# Designing a minibinder against protein phosphatase PrpC

The target is protein phosphatase PrpC from an Erysipelotrichaceae bacterium.

Target sequence: MGTTFVGVLLCKVGRFVVNIGDSRVYCTYPDGRFIPVTKDHTLVNDLLKTGEITKEEAEFHPKKNVLTNALGVWDNVRIDIEEHPESISSFLICSDGLYGYVEHDVIKKVMTSKELSTTLKVRNLLNKALRVGGYDNITIILIELEASDNR

Starting binder: MSKKEKVIKMMREVAEKLNEKIKNGEKEIYFYIEKNDDDDFEVKEADPPKGDPKEKLRSYEYDDLQWAIAGGKGSIAYVDKKKNRLHLYFFIN

All structures and binding changes here come from a model's prediction of each variant's interface, and none is measured.

## Round 1

Problem: Binder Met10 grazes target Leu9, Met11 lies against target Leu9, Phe16, Val18 and Ile81, and Leu18 meets target Phe5 and Leu71. What follows from Met10 to Gln, Met11 to Leu and Leu18 to Tyr?

Solution: Computed binding falls sharply, so the starting design remains the incumbent. Gln10 has no steady contact, Leu11 loses target Phe16, and Tyr18 loses target Leu71. The first helix probably fits this hydrophobic surface less closely.

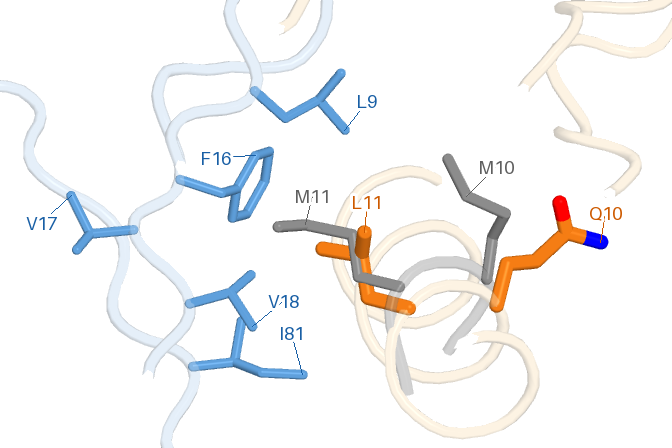
Met11 to Leu and Met10 to Gln near target Leu9, Phe16 and Ile81, with old side chains gray, new ones orange and target residues blue. Throughout, dashed lines are the polar contacts of just the one model drawn; only those that persist from model to model count as bonds in the text.

## Round 2

Problem: Binder Asp64 forms a salt bridge with target Lys12, Ala70 pairs backbones with target Val6, and Phe90 touches target Phe5. How do Asp64 to Glu, Ala70 to Asn and Phe90 to Leu fare?

Solution: The variant ranks about level, and the incumbent stays. All three contacts disappear, while Asn70 meets target Thr139, suggesting that they are individually dispensable or that their loss is offset.

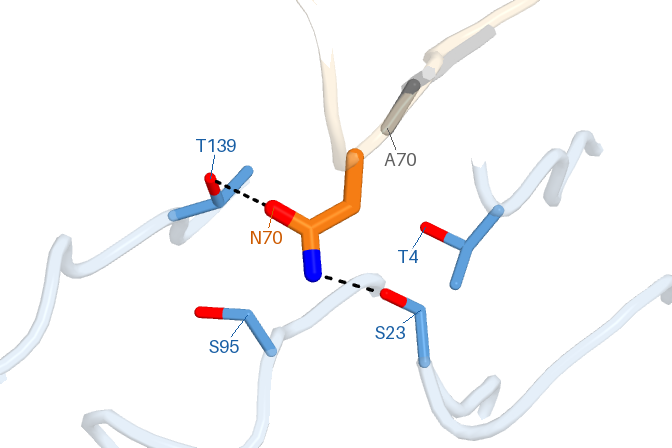
Ala70 to Asn near target Thr4 and Thr139, with the old binder overlaid on the new pose.

## Round 3

Problem: Binder Arg12 hydrogen-bonds to the backbone of target Ile79 and rests on target Ile81. What about Arg12 to Glu, with Leu18 to Phe and Phe90 to Thr beside target Phe5?

Solution: The variant is predicted to bind worse and is dropped. Glu12 cannot donate the hydrogen bond, Phe18 misses target Leu71, and Thr90 loses contact. The first two losses seem likelier causes, since round 2 tolerates the third.

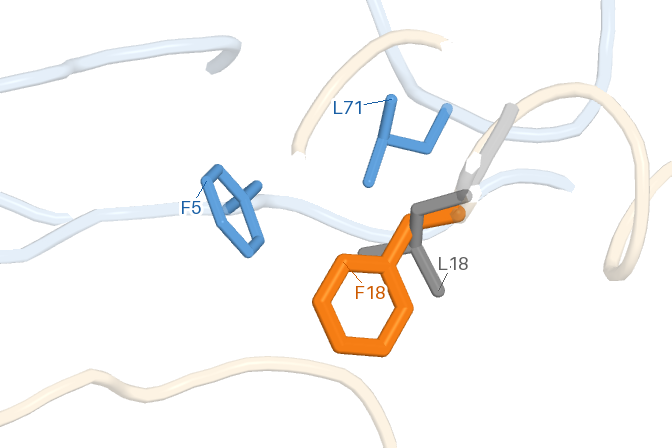
Leu18 to Phe near target Phe5 and Leu71.

## Round 4

Problem: Binder Leu65 touches target Leu9 and Cys11. What happens with Leu65 to Lys, Arg12 to Ile beside target Ile79, and Phe90 to Trp beside target Phe5?

Solution: Computed binding goes down, leaving the incumbent in place. Trp90 keeps its contact, but Lys65 finds no partner. Ile12 touches target Ile79 and Ile81, which may not repay the missing hydrogen bond.

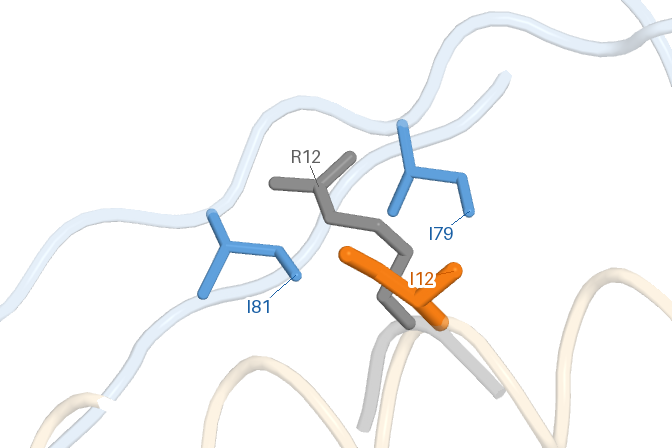
Arg12 to Ile near target Ile79 and Ile81.

## Round 5

Problem: Binder Ile22 meets target Leu71 and Gly72, and Trp67 meets target Leu9. How do Ile22 to Lys and Trp67 to Leu rank, joined by Arg12 to Tyr beside target Ile79?

Solution: They rank lower and are discarded. Lys22 and Leu67 keep their partners, but Tyr12 lacks the hydrogen bond. Binder Met11, Ala15 and Glu16 each lose a contact, hinting at a looser helix.

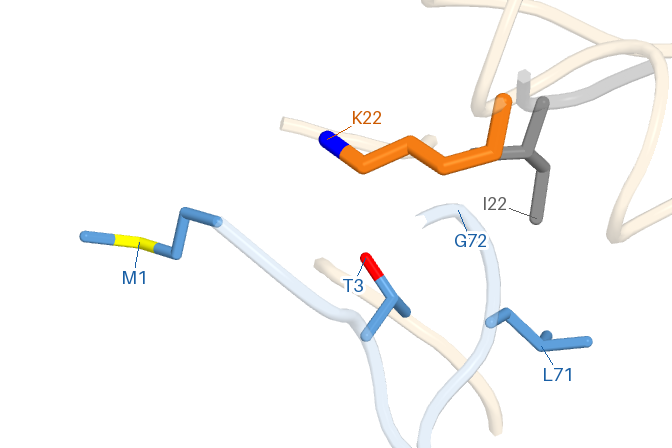
Ile22 to Lys near target Leu71 and Gly72.

## Round 6

Problem: Binder Arg12, Leu65 and Phe90 touch target Ile79, Leu9 and Phe5, respectively. What comes of Arg12 to His, Leu65 to Gln and Phe90 to Asn?

Solution: The set is predicted to destabilize the complex and is not kept. His12 makes no hydrogen bond, Gln65 and Asn90 only skim the target, and the binder shifts. Its Ile8 and Met11 leave target Phe16, a plausible cost.

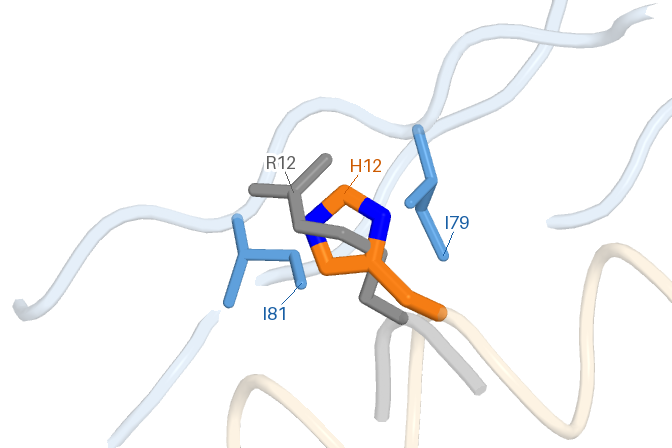
Arg12 to His near target Ile79 and Ile81.

## Round 7

Problem: Binder Val7 and Ile8 cover target Phe16, and Ile8 also reaches target Ile81. What do Val7 to Asn and Ile8 to Lys do, alongside Phe90 to Arg by target Phe5?

Solution: Predicted binding weakens, so the incumbent holds. Asn7 moves to target Leu9, Lys8 keeps both partners, and Arg90 has none. Polar groups probably suit this greasy patch poorly, and binder Arg12 also loses its hydrogen bond.

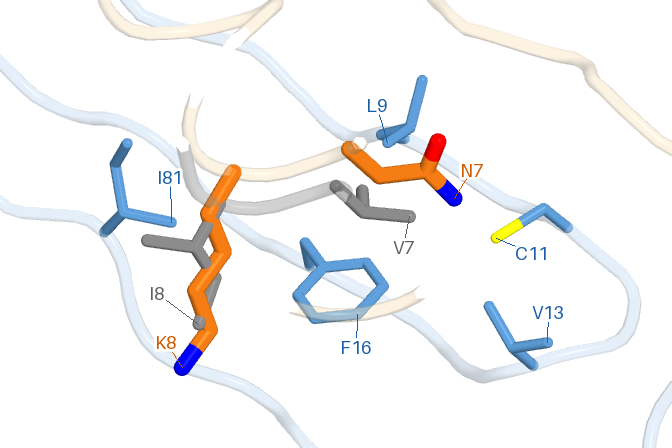
Val7 to Asn and Ile8 to Lys near target Leu9, Phe16 and Ile81.

## Round 8

Problem: Binder Lys3 touches target Val13, Leu65 touches target Leu9 and Cys11, and Ala68 pairs backbones with target Val8. What is the effect of Lys3 to Val, Leu65 to Glu and Ala68 to Leu?

Solution: This variant ranks lower and is set aside. Val3 keeps its contact and Glu65 forms a salt bridge with target Lys12, but Leu68 loses the backbone bond. Disturbed strand pairing may be the cost.

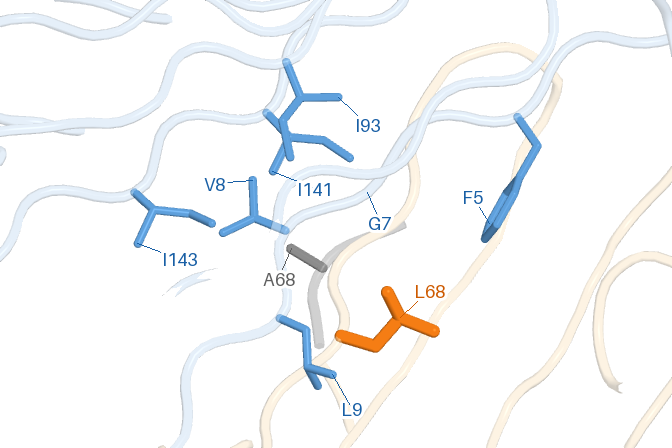
Ala68 to Leu near target Val8, Leu9 and Ile141.

## Round 9

Problem: Binder Lys23 lies along target Gly72 and Trp74 and forms a salt bridge with target Asp75. Binder Met10 and Ile92 brush target Leu9 and Thr3. What about Met10 to Phe, Lys23 to Tyr and Ile92 to Arg?

Solution: Computed binding drops, and the incumbent stands. Phe10 settles against target Leu9, Tyr23 adds target Val73, and Arg92 bonds to the backbone of target Met1. These gains may not replace the lost salt bridge.

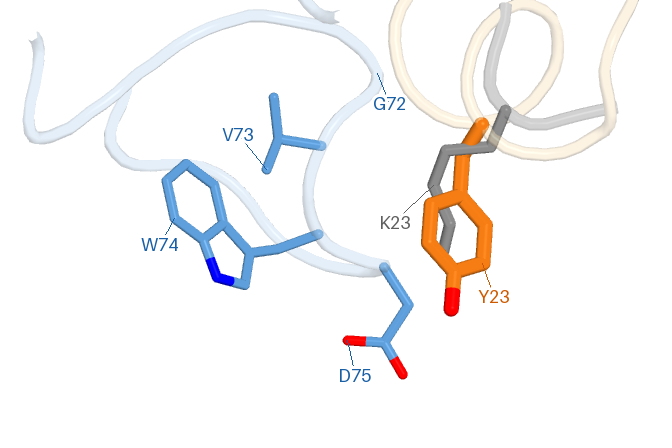
Lys23 to Tyr along target Gly72 to Asp75.

## Round 10

Problem: Binder Ile22 touches target Leu71 and Gly72, Trp67 touches target Leu9, and Ala68 pairs with target Val8. How do Ile22 to Val, Trp67 to Phe and Ala68 to Lys fare?

Solution: The variant is predicted to bind better and becomes the incumbent. Val22 keeps its partners, while Phe67 spreads over target Gly7, Val8 and Leu9. Lys68 retains the backbone bond and lays its long chain against target Ile141 and Ile143. Broader packing around the paired strands probably helps, though no substitution is tested alone.

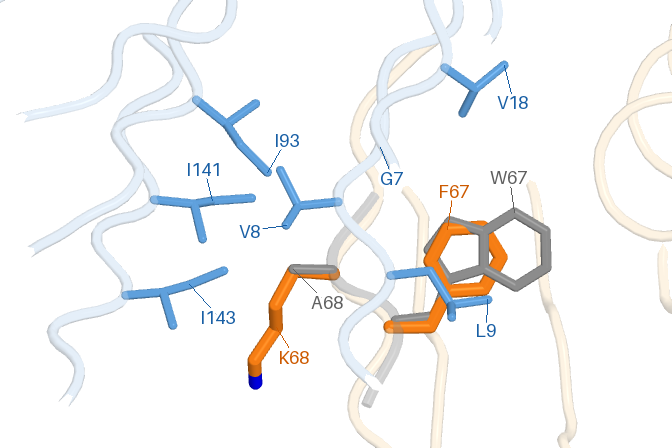
Ala68 to Lys and Trp67 to Phe near target Val8, Leu9, Ile141 and Ile143.

## Round 11

Problem: Binder Glu16 touches target Ile79, Asn19 hydrogen-bonds to the backbone of target Gly72 and Trp74, and Phe67 covers target Gly7 to Leu9. What follows from Glu16 to Ala, Asn19 to Met and Phe67 to Leu?

Solution: The variant ranks far lower and is dropped. Met19 gains hydrophobic contacts but forfeits both hydrogen bonds, Leu67 keeps only target Leu9, and Ala16 hardly reaches the target. The target loop likely needs a polar partner, and the strand a broad ring.

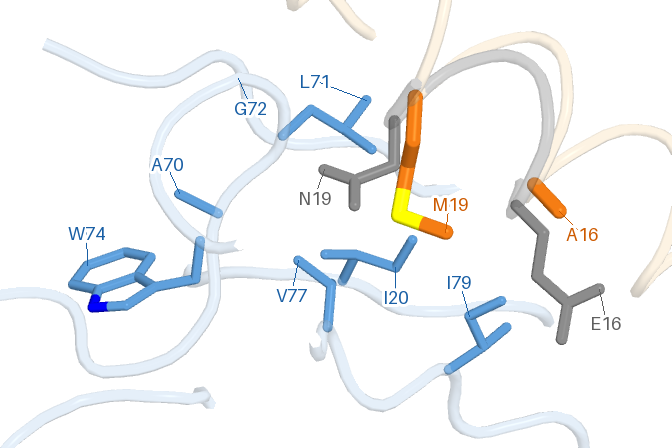
Asn19 to Met and Glu16 to Ala near target Gly72, Trp74 and Ile79.

## Round 12

Problem: Binder Arg12 bonds to target Ile79, Asp63 has no steady contact, and Lys68 pairs with target Val8. What do Arg12 to Lys, Asp63 to Val and Lys68 to Ile bring?

Solution: Computed binding plunges, and the incumbent stays. Val63 reaches target Leu9, but Lys12 misses the hydrogen bond despite keeping the charge. Ile68 trades its backbone bond for contacts around target Val6 and Ile93, suggesting a displaced strand.

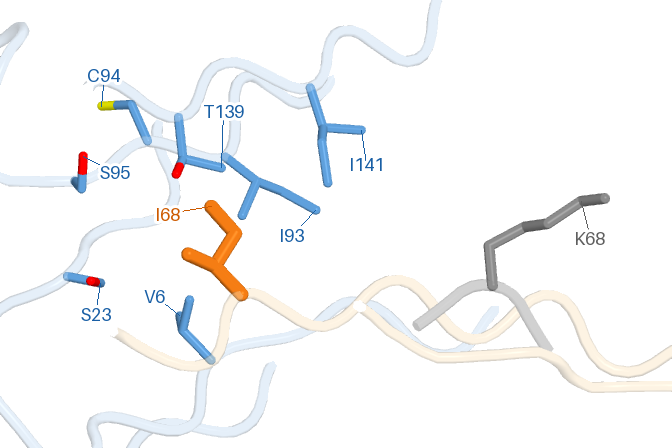
Lys68 to Ile near target Val6, Ile93 and Thr139, with the old binder overlaid on the new pose.

## Round 13

Problem: Binder Arg12 bonds to target Ile79, Lys23 pairs with target Asp75, and Lys68 lies against target Ile141 and Ile143. How do Arg12 to Phe, Lys23 to Arg and Lys68 to Phe rank?

Solution: They rank lower and are not carried forward. Arg23 preserves the salt bridge, and Phe68 keeps the backbone bond while swapping target Ile141 for Leu10. The hydrogen bond missing from Phe12 is again a suspect.

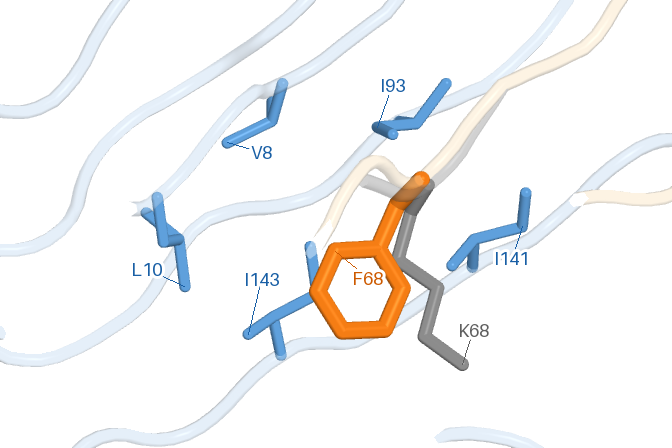
Lys68 to Phe near target Val8, Leu10, Ile141 and Ile143.

## Round 14

Problem: Binder Asn19 bonds to target Gly72 and Trp74, Ser59 has no steady contact, and Leu65 touches target Leu9. What happens with Asn19 to His, Ser59 to Glu and Leu65 to Glu?

Solution: The set is predicted to stabilize the complex and becomes the incumbent. His19 keeps both bonds and adds one to the backbone of target Asp75, where binder Lys23 now bonds in place of its salt bridge. Glu65 meets target Lys12, and Glu59 stays free. The richer hydrogen bonding plausibly helps, though the credit cannot be divided.

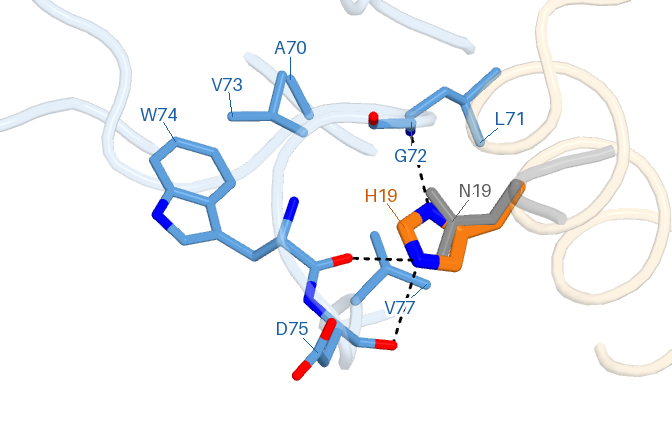
Asn19 to His near target Gly72, Trp74 and Asp75.

## Round 15

Problem: Binder Ile8 touches target Phe16 and Ile81, His19 bonds to the target's loop, and Phe67 now also reaches target Val18. What about Ile8 to Lys, His19 to Asn and Phe67 to Val?

Solution: The variant is predicted to bind much worse and is discarded. Lys8 keeps its partners, Asn19 lacks the bond to target Asp75, and Val67 only grazes target Leu9. Since earlier incumbents carry Asn19, the lost ring and the charge at position 8 probably contribute.

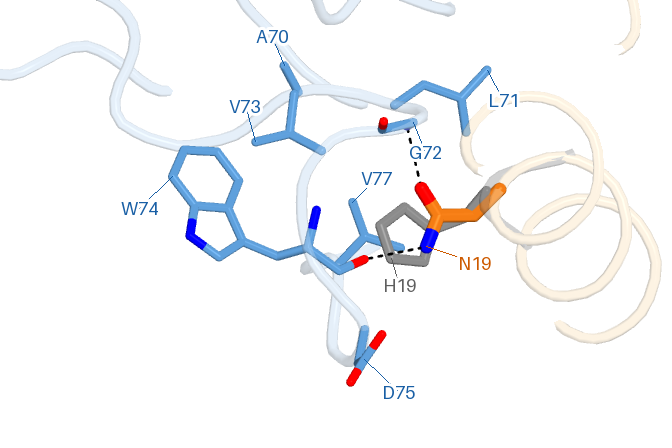
His19 to Asn near target Gly72, Trp74 and Asp75.

## Round 16

Problem: Binder Lys3 touches target Val13, Val7 touches target Phe16, and Ala15 sits against target Phe5 and Ile79. What comes of Lys3 to Arg, Val7 to Ile and Ala15 to Gln?

Solution: Computed binding goes down steeply, so the incumbent holds. The binder shifts: Arg3 meets target Phe16, Ile7 adds target Leu9 and Ile81, and Gln15 bonds to target Gly72 and Trp74. Glutamine may be too large for alanine's place, forcing the helix along.

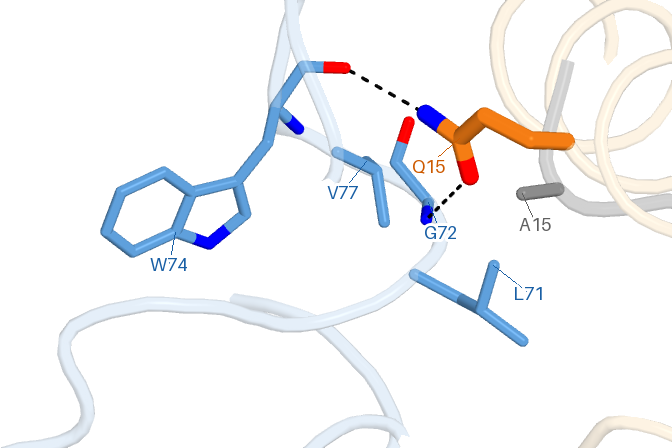
Ala15 to Gln near target Leu71, Gly72 and Trp74, with the old binder overlaid on the new pose.

## Round 17

Problem: Binder Leu18 touches target Phe5 and Leu71, Lys23 bonds to target Asp75, and Glu65 meets target Lys12. How do Leu18 to Trp, Lys23 to Arg and Glu65 to Asp fare?

Solution: The variant ranks far lower and is dropped. Trp18 keeps both partners, Arg23 forms a salt bridge with target Asp75, and the shorter Asp65 scarcely reaches target Lys12. Binder His19 loses its bond to target Asp75 and binder Phe90 loses target Thr3 and Leu71, perhaps through crowding by tryptophan.

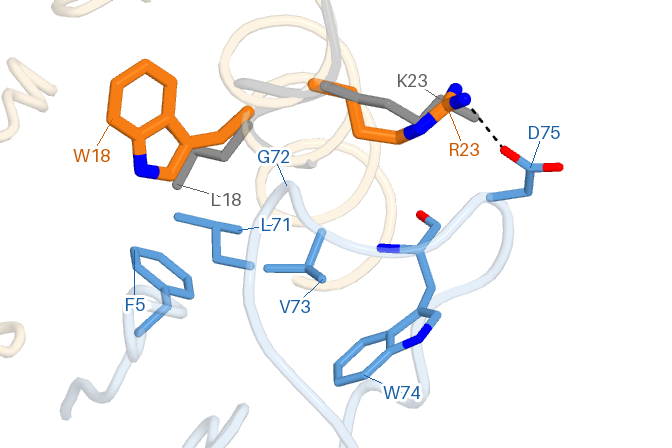
Lys23 to Arg and Leu18 to Trp near target Phe5, Leu71 and Asp75.

## What the predictions favor

The best design comes from round 14 and ranks far above the start, with a confidently predicted interface. It carries Asn19 to His, Ile22 to Val, Ser59 to Glu, Leu65 to Glu, Trp67 to Phe and Ala68 to Lys.

Final binder: MSKKEKVIKMMREVAEKLHEKVKNGEKEIYFYIEKNDDDDFEVKEADPPKGDPKEKLREYEYDDEQFKIAGGKGSIAYVDKKKNRLHLYFFIN

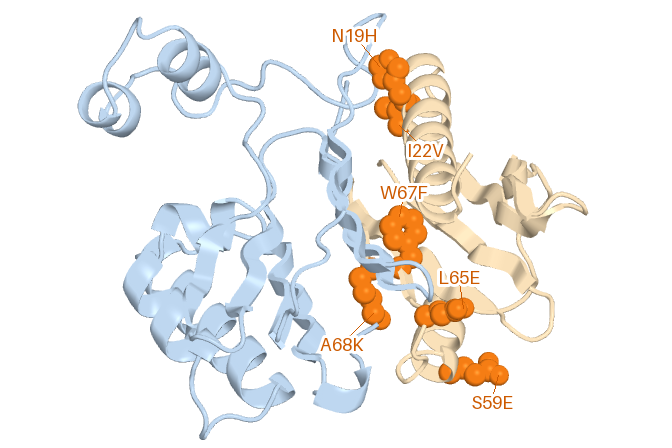
The final complex, with the target pale blue, the binder pale orange and the changed side chains as orange spheres.

Because substitutions come in groups, each preference is an inference. On the binder's first helix, the predictions favor hydrophobic Val7, Ile8 and Met11 around target Phe16, with small Ala15 and aliphatic Leu18 against target Phe5. Binder Arg12 and His19 supply hydrogen bonds to the target's backbone, at Ile79 and at Gly72, Trp74 and Asp75.

On the binder strand that pairs with target Val6, Val8 and Leu10, they favor the ring of Phe67 and the long, unbranched chain of Lys68, which reaches target Ile141 and Ile143.

They argue against replacing binder Arg12, putting aromatics at 18, enlarging 15, removing hydrogen bonding at 19, or placing aliphatic residues at 67 or branched ones at 68. Extra side-chain contacts seldom appear to repay a lost bond to the target's backbone.